Scientist: How does an antibody grip a small protein whose surface puts greasy helical side chains right beside acidic and polar ones? That is the problem posed by our target, a carrier domain-containing protein from Pseudomonas.

The target sequence is: MPVTREDIVDVIRKAKAIEAPDRLRPELSITEQGVDSLGLFSIVLAVQDAYGITNNDAEVDQLQTLDDLVAYANTHSA

The starting antibody Fv is: VH: EVQLQQSGPELEKPGASVKISCKASGYTFTSGEINWVKQSNGKSLEWIGNIYPSSGRTSYNQKFKGRATLTVDKSSSTAYMQLKSLTSEDSAVYYCARIRLNYLALIYWGQGTTLTVSS VL: DIQMTQSPASLSASVGETVTITCRASKNVLMLLAWYQQKQGKSPQLLVYNANKLLEGVPSRFSGSGSGTQFSLKINSLQPEDFGSYYCQHSLELPYTFGGGTKLEIK

In silico complex, binder last:
């Protein structure tokens, strides 16, 4: 079943990784939107935990946007 | 291969300013923060501040606020640290360093830039 | 600011010995602690992240442990290349702060 933007936002919200994940513009860099590295780290952990994704260091460094996380989850949850 | 290449040694007088560069290669420059660290007397490490290349947003250690300025040039993948109103206490080695997000730790370090401030 | 108190400041040991370096945070930093090695004249190099995760390529004789406010770096069976300086650093909040360092010297 495809992972959606709403699914990723729900994962972030449930994990309380950042405040107001609904306000993220999905195509823009998360750090451009005022989220610091700890916030982005927490988001990535929450997504990895929700979809059972094991550590992939090189790919994780390329995750900048909500849409990147959606694609990442779809790639690794199949 | 990820590399952070810093500009060369600087010799300055008290009251002057200096600008140190840090050219990044081997990764997406906008994917994480660049941090700047001072090492005094070959021992003490102090975090100066960071910058997010994607937005230009900065944070500073209060100890350096007002004297240090962090900038980036996205087109050249280069970060800069300017330090003004130099004193002999600014003599140190200065590093740029990049965190890796999934570590939340400084995995890539520049080679360091030695600053000597003497009258 | 979170203060990182690292001990000992210096340590003499022989090749083949086991040593432990400790780091205490003035506030709970969870698992957000890193250990760095710095050899004379070189940049610091990451050894351990998230308190106990070894960076790829770091020998298994290194291990990190602890959480909250108390952390340790253990080096089993010291090798000649392990001599240098070691630093802990937290990344819970800004400013990031480092321990004062431990200089590990050959006895």
């Amino acid at each position: 079943m495809p992972v959606t933007r709403e699914d990723i936002v729900d994962v972030i919200r449930k994990a309380k990784a950042i405040e107001a994940p609904d306000r993220l513009r999905p195509e823009l860099s998360i750090t451009e939107q005022g989220v610091d590295s700890l916030g982005l780290f927490s988001i990535v952990l929450a997504v990895q935990d929700a979809y059972g994704i094991t550590n992939n260091d090189a790919e994780v460094d390329q995750l900048q946007t909500l849409d990147d996380l959606v694609a990442y989850a779809n790639t690794h949850s199949a | 291969e990820v590399q952070l290449q810093q500009s060369g040694p600087e010799l300055e007088k008290p009251g002057a300013s200096v600008k140190i560069s840090c050219k990044a290669s081997g990764y997406t420059f906008t994917s994480g923060e660049i941090n700047w660290v001072k090492q005094s007397n070959g021992k003490s490490l102090e975090w100066i501040g960071n910058i997010y290349p994607s937005s230009g947003r900065t944070s500073y250690n209060q100890k350096f606020k007002g004297r240090a300025t962090l900038t980036v040039d996205k087109s050249s993948s280069t970060a800069y640290m300017q330090l003004k109103s130099l004193t002999s206490e600014d003599s140190a080695v200065y590093y740029c360093a990049r965190i890796r997000l999934n570590y939340l730790a400084l995995i890539y370090w520049g080679q360091g830039t030695t600053l000597t401030v003497s009258s | 600011d979170i203060q990182m108190t690292q001990s000992p400041a210096s340590l003499s040991a022989s090749v083949g010995e086991t040593v432990t370096i400790t780091c205490r945070a003035s506030k709970n930093v969870l698992m957000l602690l890193a250990w760095y090695q710095q050899k004379q004249g070189k940049s610091p190099q990451l050894l351990v992240y998230n308190a106990n995760k070894l960076l790829e390529g770091v020998p298994s004789r290194f291990s990190g442990s602890g959480s909250g406010t108390q952390f340790s770096l253990k080096i089993n069976s010291l090798q000649p290349e392990d001599f240098g300086s070691y630093y802990c650093q937290h990344s819970l909040e800004l400013p990031y702060t480092f321990g004062g360092g431990t200089k590990l010297e050959i006895k």

Colleague: The structures are models, so every effect on binding is a prediction, not a measurement. Numbering runs sequentially along each chain, and antibody residues carry a VH or VL label.

Scientist: Start with VH L101F, in CDR-H3. The leucine rests on target L40 and F41, and its backbone hydrogen-bonds to D61. Does the variant bind more or less avidly?

Colleague: Apparently neither; predicted binding looks unchanged, so the leucine stays. Phenylalanine lies against target L40, V44, V60 and D61, while VH N102 gains a hydrogen bond to N56. The F41 contact and the backbone bond disappear, so gains and losses may cancel.

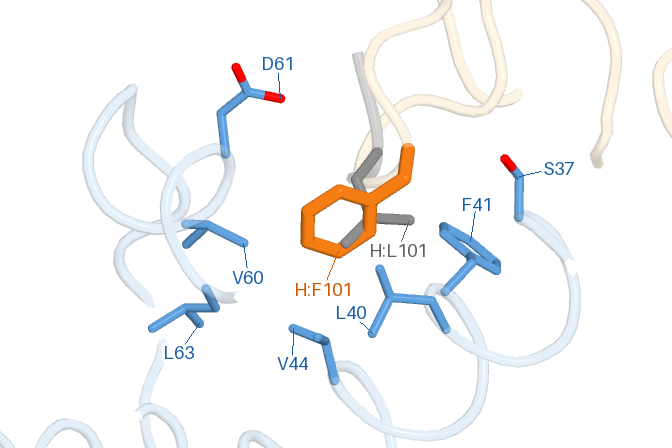
VH L101F near target L40, F41, V44 and D61, with the old side chain gray, the new one orange and target residues blue. Dashes in these pictures mark polar contacts in a single prediction; some don't hold up in repeat predictions, and the text doesn't count them.

Scientist: Next, VH L101I comes with VH I99E, where the isoleucine has no steady target contact. True or false: this would outperform the starting design.

Colleague: False, it is predicted to underperform, and no reliable pose emerges. An added acid near an acidic target could hurt, as could branching close to the loop's backbone, but the two can't be separated.

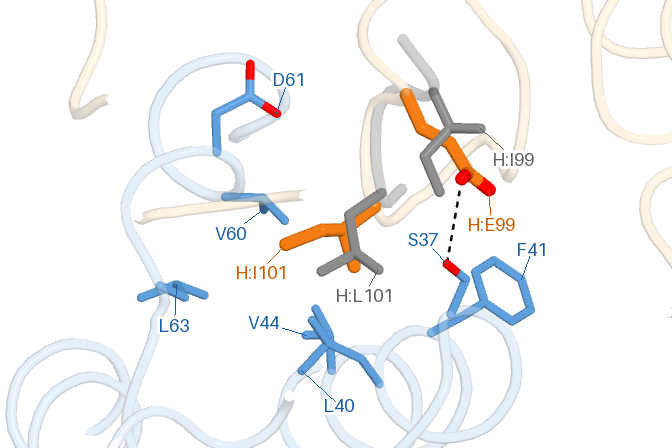
VH L101I and I99E, with target L40, F41, V44 and D61.

Scientist: Give me a call on VH S31Q with Y52D. The serine touches target Q64; the CDR-H2 tyrosine leans on T31 and D36 and hydrogen-bonds to the backbone and side chain of S37.

Colleague: Cut; predicted binding worsens greatly, with no dependable pose. I suspect the loss of the ring and a new negative charge near target D36, though the glutamine may contribute.

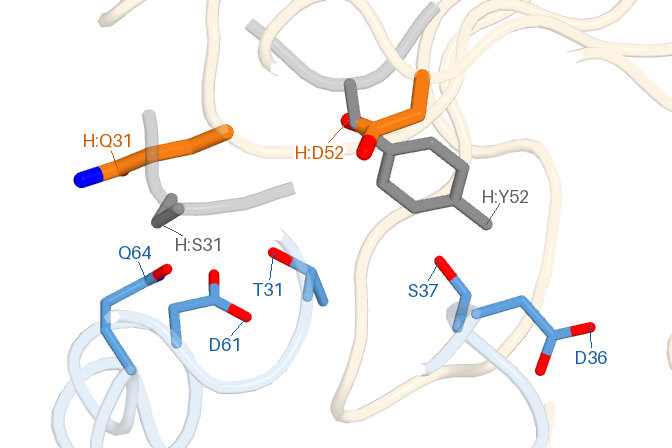
VH Y52D and S31Q, with target T31, D36, S37 and Q64.

Scientist: VH L104, in CDR-H3, nestles against target S37, L38 and F41. Does VH L104Y gain or lose affinity?

Colleague: It loses predicted affinity, and the model can't place it with confidence. A large, rigid ring may not fit where the leucine does.

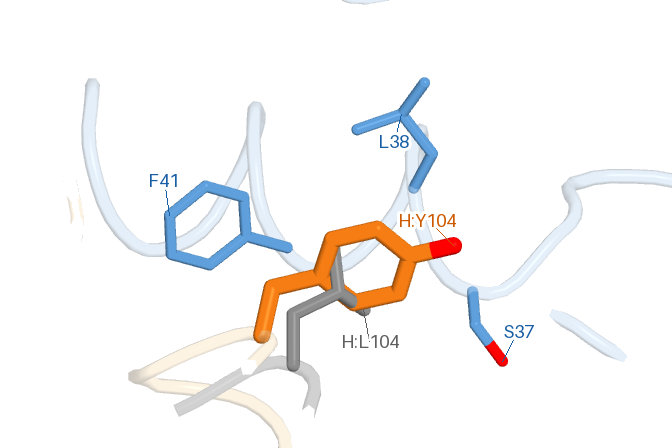
VH L104Y beside target S37, L38 and F41.

Scientist: VH R57, in CDR-H2, hydrogen-bonds to the backbone of target T31 and V35 and touches G34. Does VH R57K strengthen binding?

Colleague: No, predicted binding gets weaker, and the pose is uncertain. Lysine keeps the charge, so what probably matters is arginine's broad guanidinium group, which can span separate backbone carbonyls.

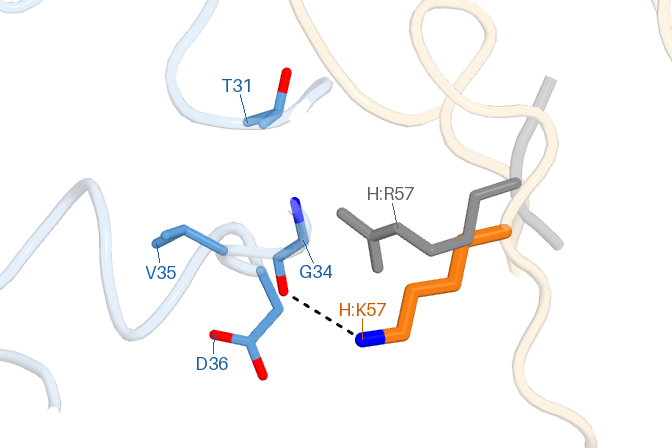
VH R57K beside target T31, G34, V35 and D36.

Scientist: Return to the leucine on target S37, L38 and F41. What consequence does VH L104Q have?

Colleague: Binding is expected to weaken, again without a trustworthy pose. Glutamine is near leucine in size but polar. Taken with the tyrosine result, that suggests this spot needs both a modest size and a nonpolar surface.

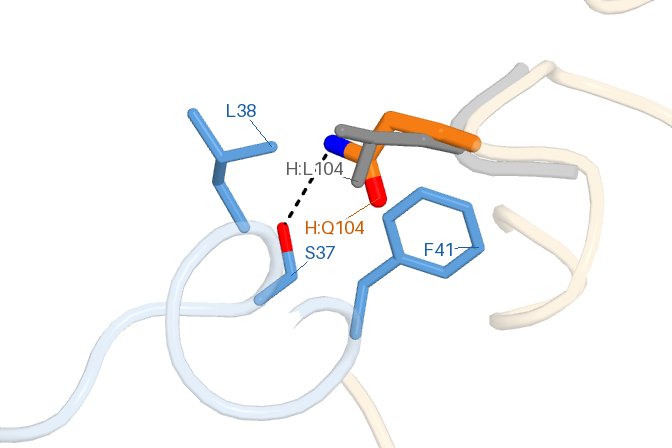
VH L104Q beside target S37, L38 and F41.

Scientist: Now VH R98F with N102D. The arginine forms a salt bridge with target D61; the asparagine hydrogen-bonds to D57 and touches V60. More or less avid?

Colleague: Far less, the prediction suggests, and no pose is convincing. The pair removes a positive charge and adds a negative one facing the target's aspartates. Repulsion is plausible, though neither substitution can be blamed alone.

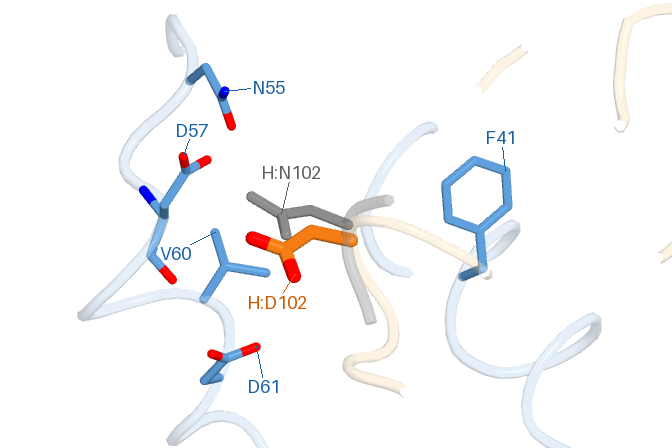
VH N102D, with the variant laid onto the earlier design's pose, near target F41, D57, V60 and D61.

Scientist: Take that same asparagine, beside target D57 and V60, and make VH N102L, together with VH I99L at the position lacking steady contact. True or false: this would outperform the starting design.

Colleague: True, by prediction, and it becomes the best design so far. VH L102 gives up the D57 bond and settles against target F41 and V60. VH L99 only grazes S37, and VH S31 leaves Q64. Covering more hydrophobic surface is the likely benefit, although the substitutions aren't tested apart.

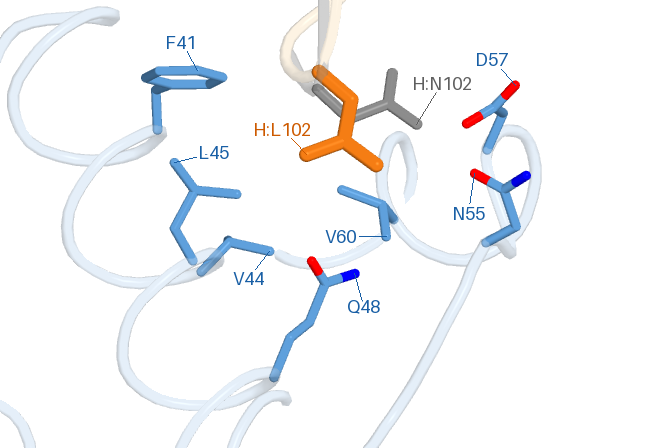
VH N102L among target F41, V44, L45, D57 and V60.

Scientist: VH I107, in CDR-H3, makes no lasting contact with the target. Keep, cut or indifferent on VH I107G?

Colleague: Keep; modelled binding improves, so we carry it forward. The glycine makes no steady contact either, but VH T30 and S31 regain their hold on target Q64. Perhaps a more flexible loop base lets the antibody seat differently.

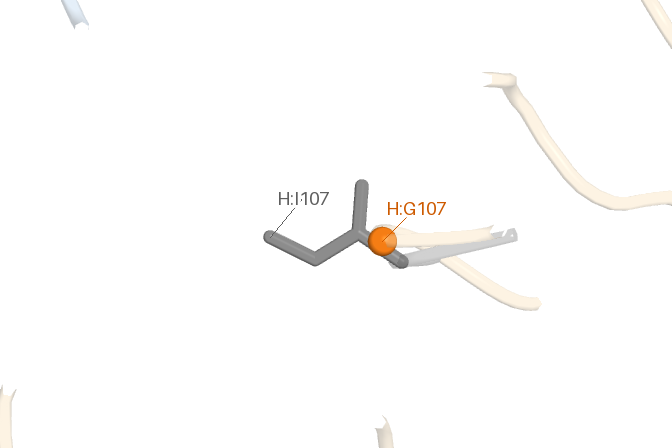
VH I107G, with no target residue close enough to be drawn.

Scientist: VH L102 now lies against target F41, V44 and V60. Does VH L102I gain or lose affinity against the best design so far?

Colleague: Neither; predicted affinity is about conserved, and we retain leucine. Isoleucine keeps target V60 and exchanges F41 and V44 for N56 and a backbone hydrogen bond to D61. Either aliphatic shape seems acceptable.

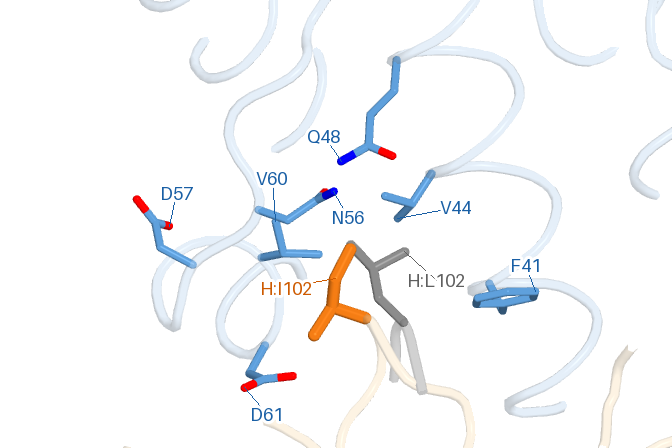
VH L102I near target F41, V44, N56, V60 and D61.

Scientist: VH Y52 still touches target T31 and hydrogen-bonds to S37. Does VH Y52I strengthen binding?

Colleague: No, it is predicted to be much weaker. Isoleucine keeps the T31 contact but cannot make the S37 bonds. VH R57 also loses its backbone bonds, and VH L104 comes off S37. The tyrosine seems to position its neighbors as well as supply a hydroxyl.

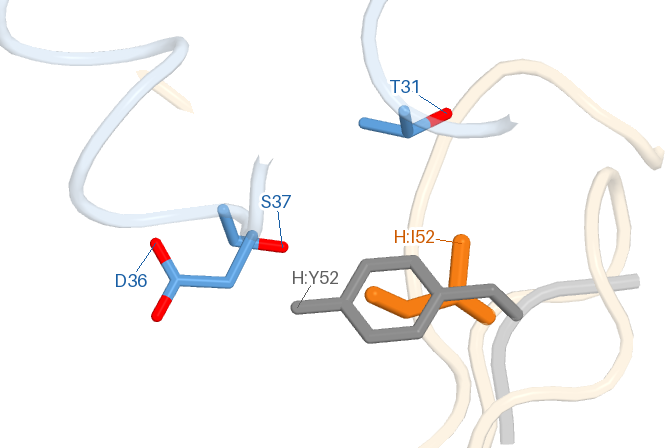
VH Y52I beside target T31, D36 and S37.

Scientist: VH Y103 initially bonded to target D57 but now has no steady contact, and neither does VL L30 in CDR-L1. What follows from VH Y103S with VL L30I?

Colleague: Predicted binding becomes stronger, and both join the best design so far. The serine just brushes target N56, and the isoleucine stays out of contact. However, VH R100 now hydrogen-bonds to the backbone of N56, VL Y49 bonds to N56 too, and VH L101 reaches V44. Removing an idle ring may allow a closer approach, though the VL substitution could share the credit.

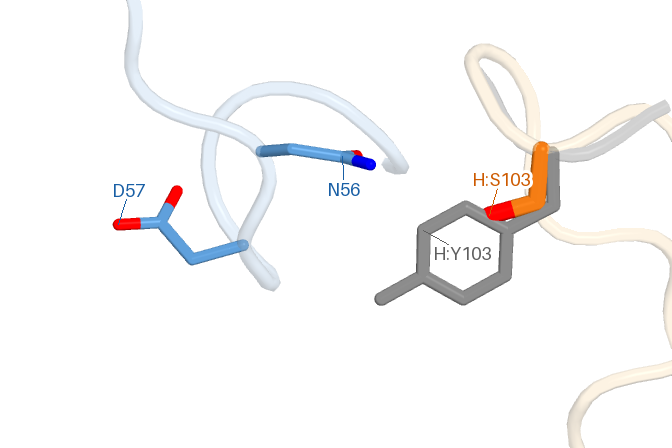
VH Y103S near target N56 and D57.

Scientist: Consider VH Y27F with S55R. The tyrosine skims target Q62, and the serine sits against E32. Does the antibody bind more or less avidly?

Colleague: Less avidly, the model suggests. Both replacements keep those contacts, but the arginine forms no salt bridge with E32. VH S31 leaves target Q62, VH S54 loses its bond to T31, and VH R100 packs less against D61. Opposite charges in proximity don't guarantee a gain, though either substitution could cause the loss.

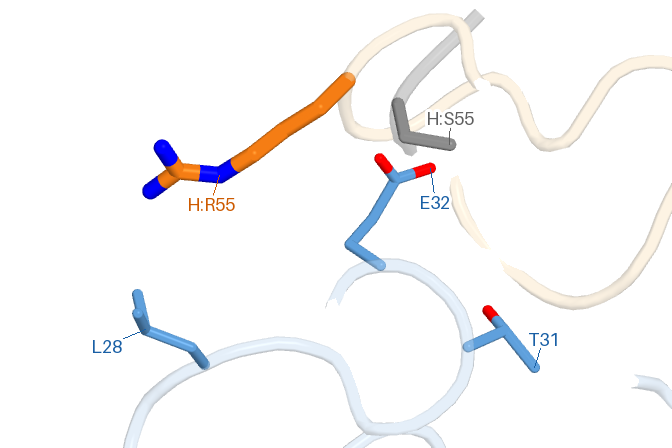
VH S55R near target L28, T31 and E32.

Scientist: VH S55T alters that serine on target E32, and VH L104P replaces the leucine on S37, L38 and F41. True or false: the pair would outperform the best design so far.

Colleague: False; it is predicted to fall far behind, with no settled pose. Proline shortens the side chain and constrains the backbone, making it my main suspect, but threonine isn't cleared.

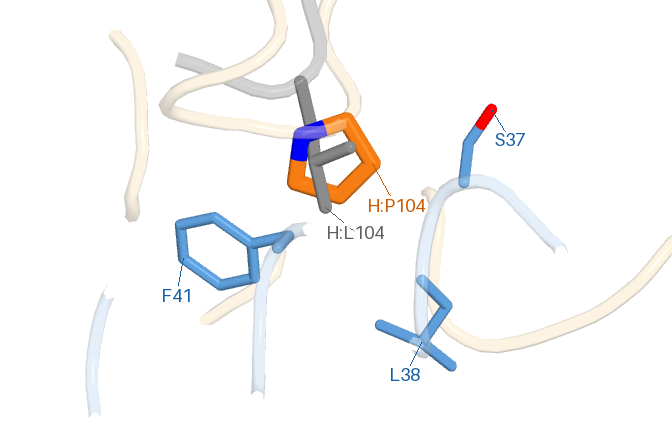
VH L104P beside target S37, L38 and F41.

Scientist: Your call on VH R57L, at the arginine that bonds to the backbone of target T31 and V35?

Colleague: Cut; computed binding worsens sharply. Leucine finds no steady contact. Farther away, VH R100 loses its D61 salt bridge and N56 bond and shifts to D57, while VH R98 and S31 form new links to D61. Like the lysine result, this points to arginine's hydrogen bonds as an anchor.

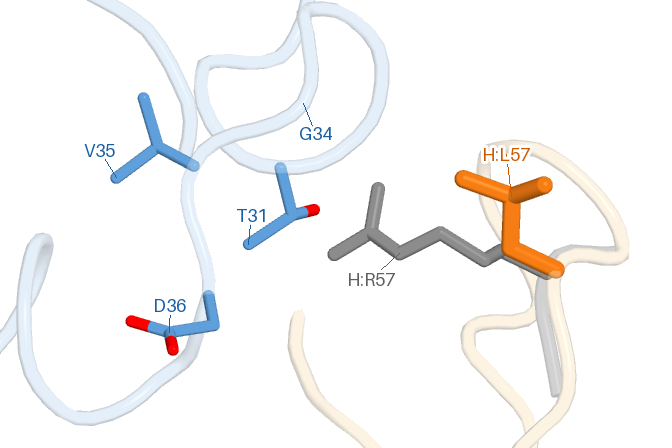
VH R57L beside target T31, G34, V35 and D36.

Scientist: What about VH Y52H with R57S? The tyrosine holds target T31, D36 and S37, and the arginine holds the T31 and V35 backbone. Is affinity gained or lost?

Colleague: A great deal is lost in the prediction, and no clear pose remains. Both replacements can hydrogen-bond, but they are shorter and probably can't reach the same partners. Their separate effects are unknown.

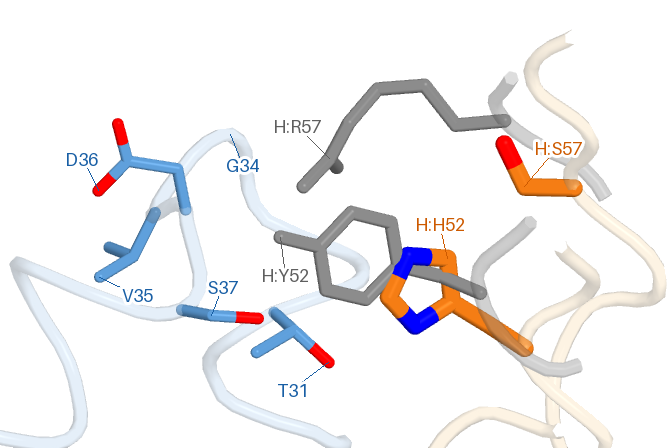
VH Y52H and R57S, with target T31, G34, V35, D36 and S37.

Scientist: VH T28, in CDR-H1, hydrogen-bonds to target Q62, and VH R98 now bonds to the backbone of D61. Does VH T28R with R98Y strengthen binding?

Colleague: No, modelled binding gets weaker. VH R28 bonds to target Q62 and Q64 and forms a salt bridge with D68, while VH Y98 keeps the D61 backbone bond. Yet VH R100 loses its N56 bond and its packing on D61, and VH Y52 leaves D36. New contacts at the edge may come at the center's expense.

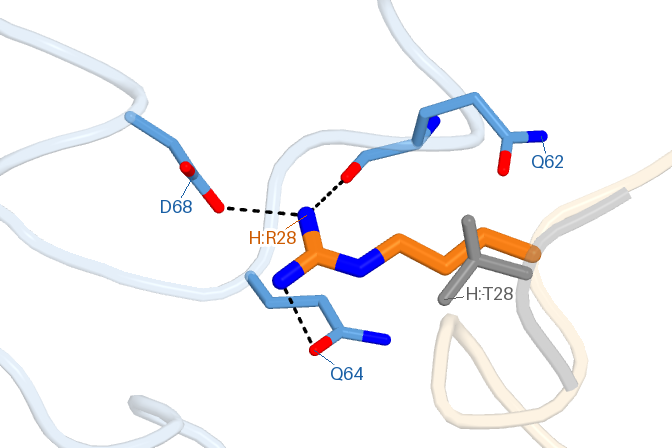
VH T28R near target Q62, Q64 and D68.

Scientist: VL L55, in CDR-L2, has no stable contact with the target. What does VL L55A do to binding?

Colleague: It is predicted to become stronger, so we keep the alanine. It makes no steady contact either, while VH Y52 loses target D36 and VH S54 its bond to T31. The contacts don't explain this gain.

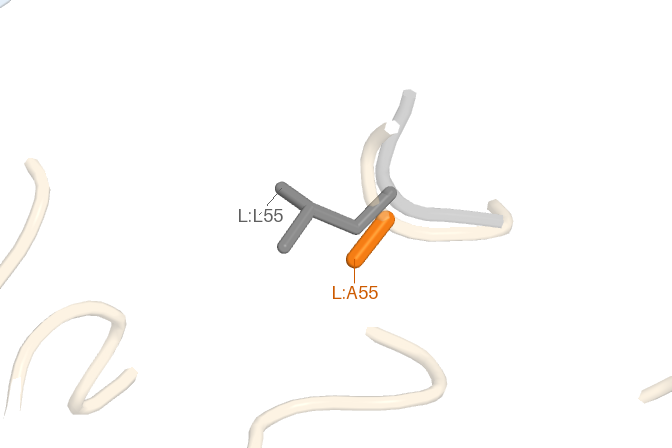
VL L55A, with no target residue near enough to be drawn.

Scientist: Which design is best overall?

Colleague: That last variant, carrying VH I99L, N102L, Y103S and I107G with VL L30I and L55A. It is predicted to bind far better than the starting design, though its modelled interface is only moderately certain.

Its sequence is: VH: EVQLQQSGPELEKPGASVKISCKASGYTFTSGEINWVKQSNGKSLEWIGNIYPSSGRTSYNQKFKGRATLTVDKSSSTAYMQLKSLTSEDSAVYYCARLRLLSLALGYWGQGTTLTVSS VL: DIQMTQSPASLSASVGETVTITCRASKNVIMLLAWYQQKQGKSPQLLVYNANKLAEGVPSRFSGSGSGTQFSLKINSLQPEDFGSYYCQHSLELPYTFGGGTKLEIK

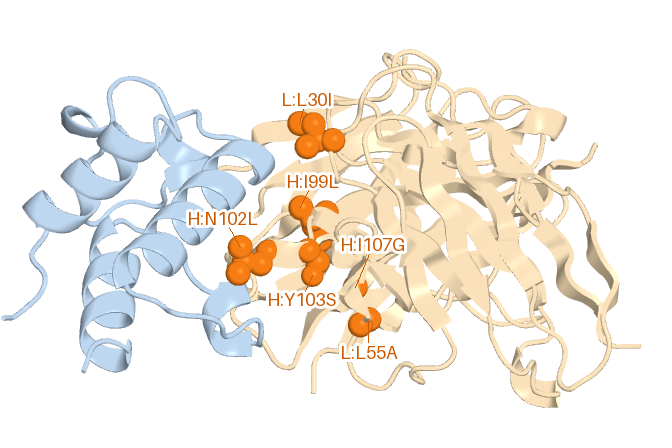
The whole final complex, with the target pale blue, the antibody pale orange and side chains that differ from the start as orange spheres.

Scientist: So what does this target want from a binder?

Colleague: The predictions favor a hydrophobic CDR-H3 flanked by precise hydrogen bonds. VH L101, L102 and L104 cover target L38, L40, F41, V44, L45 and V60, with VL L32 also on F41. Phenylalanine is tolerated at VH 101 and isoleucine at VH 102, but leucine beats everything tried at VH 104.

On one side, they favor tyrosine at VH 52 for target S37, which VH E33 also bonds, and arginine at VH 57 for the T31 and V35 backbone. On the other, VH R98 and R100 engage target D61, VH R100 and VL Y49 hold N56, and small polar VH T28, T30 and S31 meet Q62 and Q64. Smaller side chains appear in the favored variants at VH 103, VH 107 and VL 55, where the old ones had no steady contact.

They argue against replacing VH Y52 or R57, and against bulky or polar residues at VH 104. New acids near the target's aspartates also look risky, although they appear only in paired substitutions.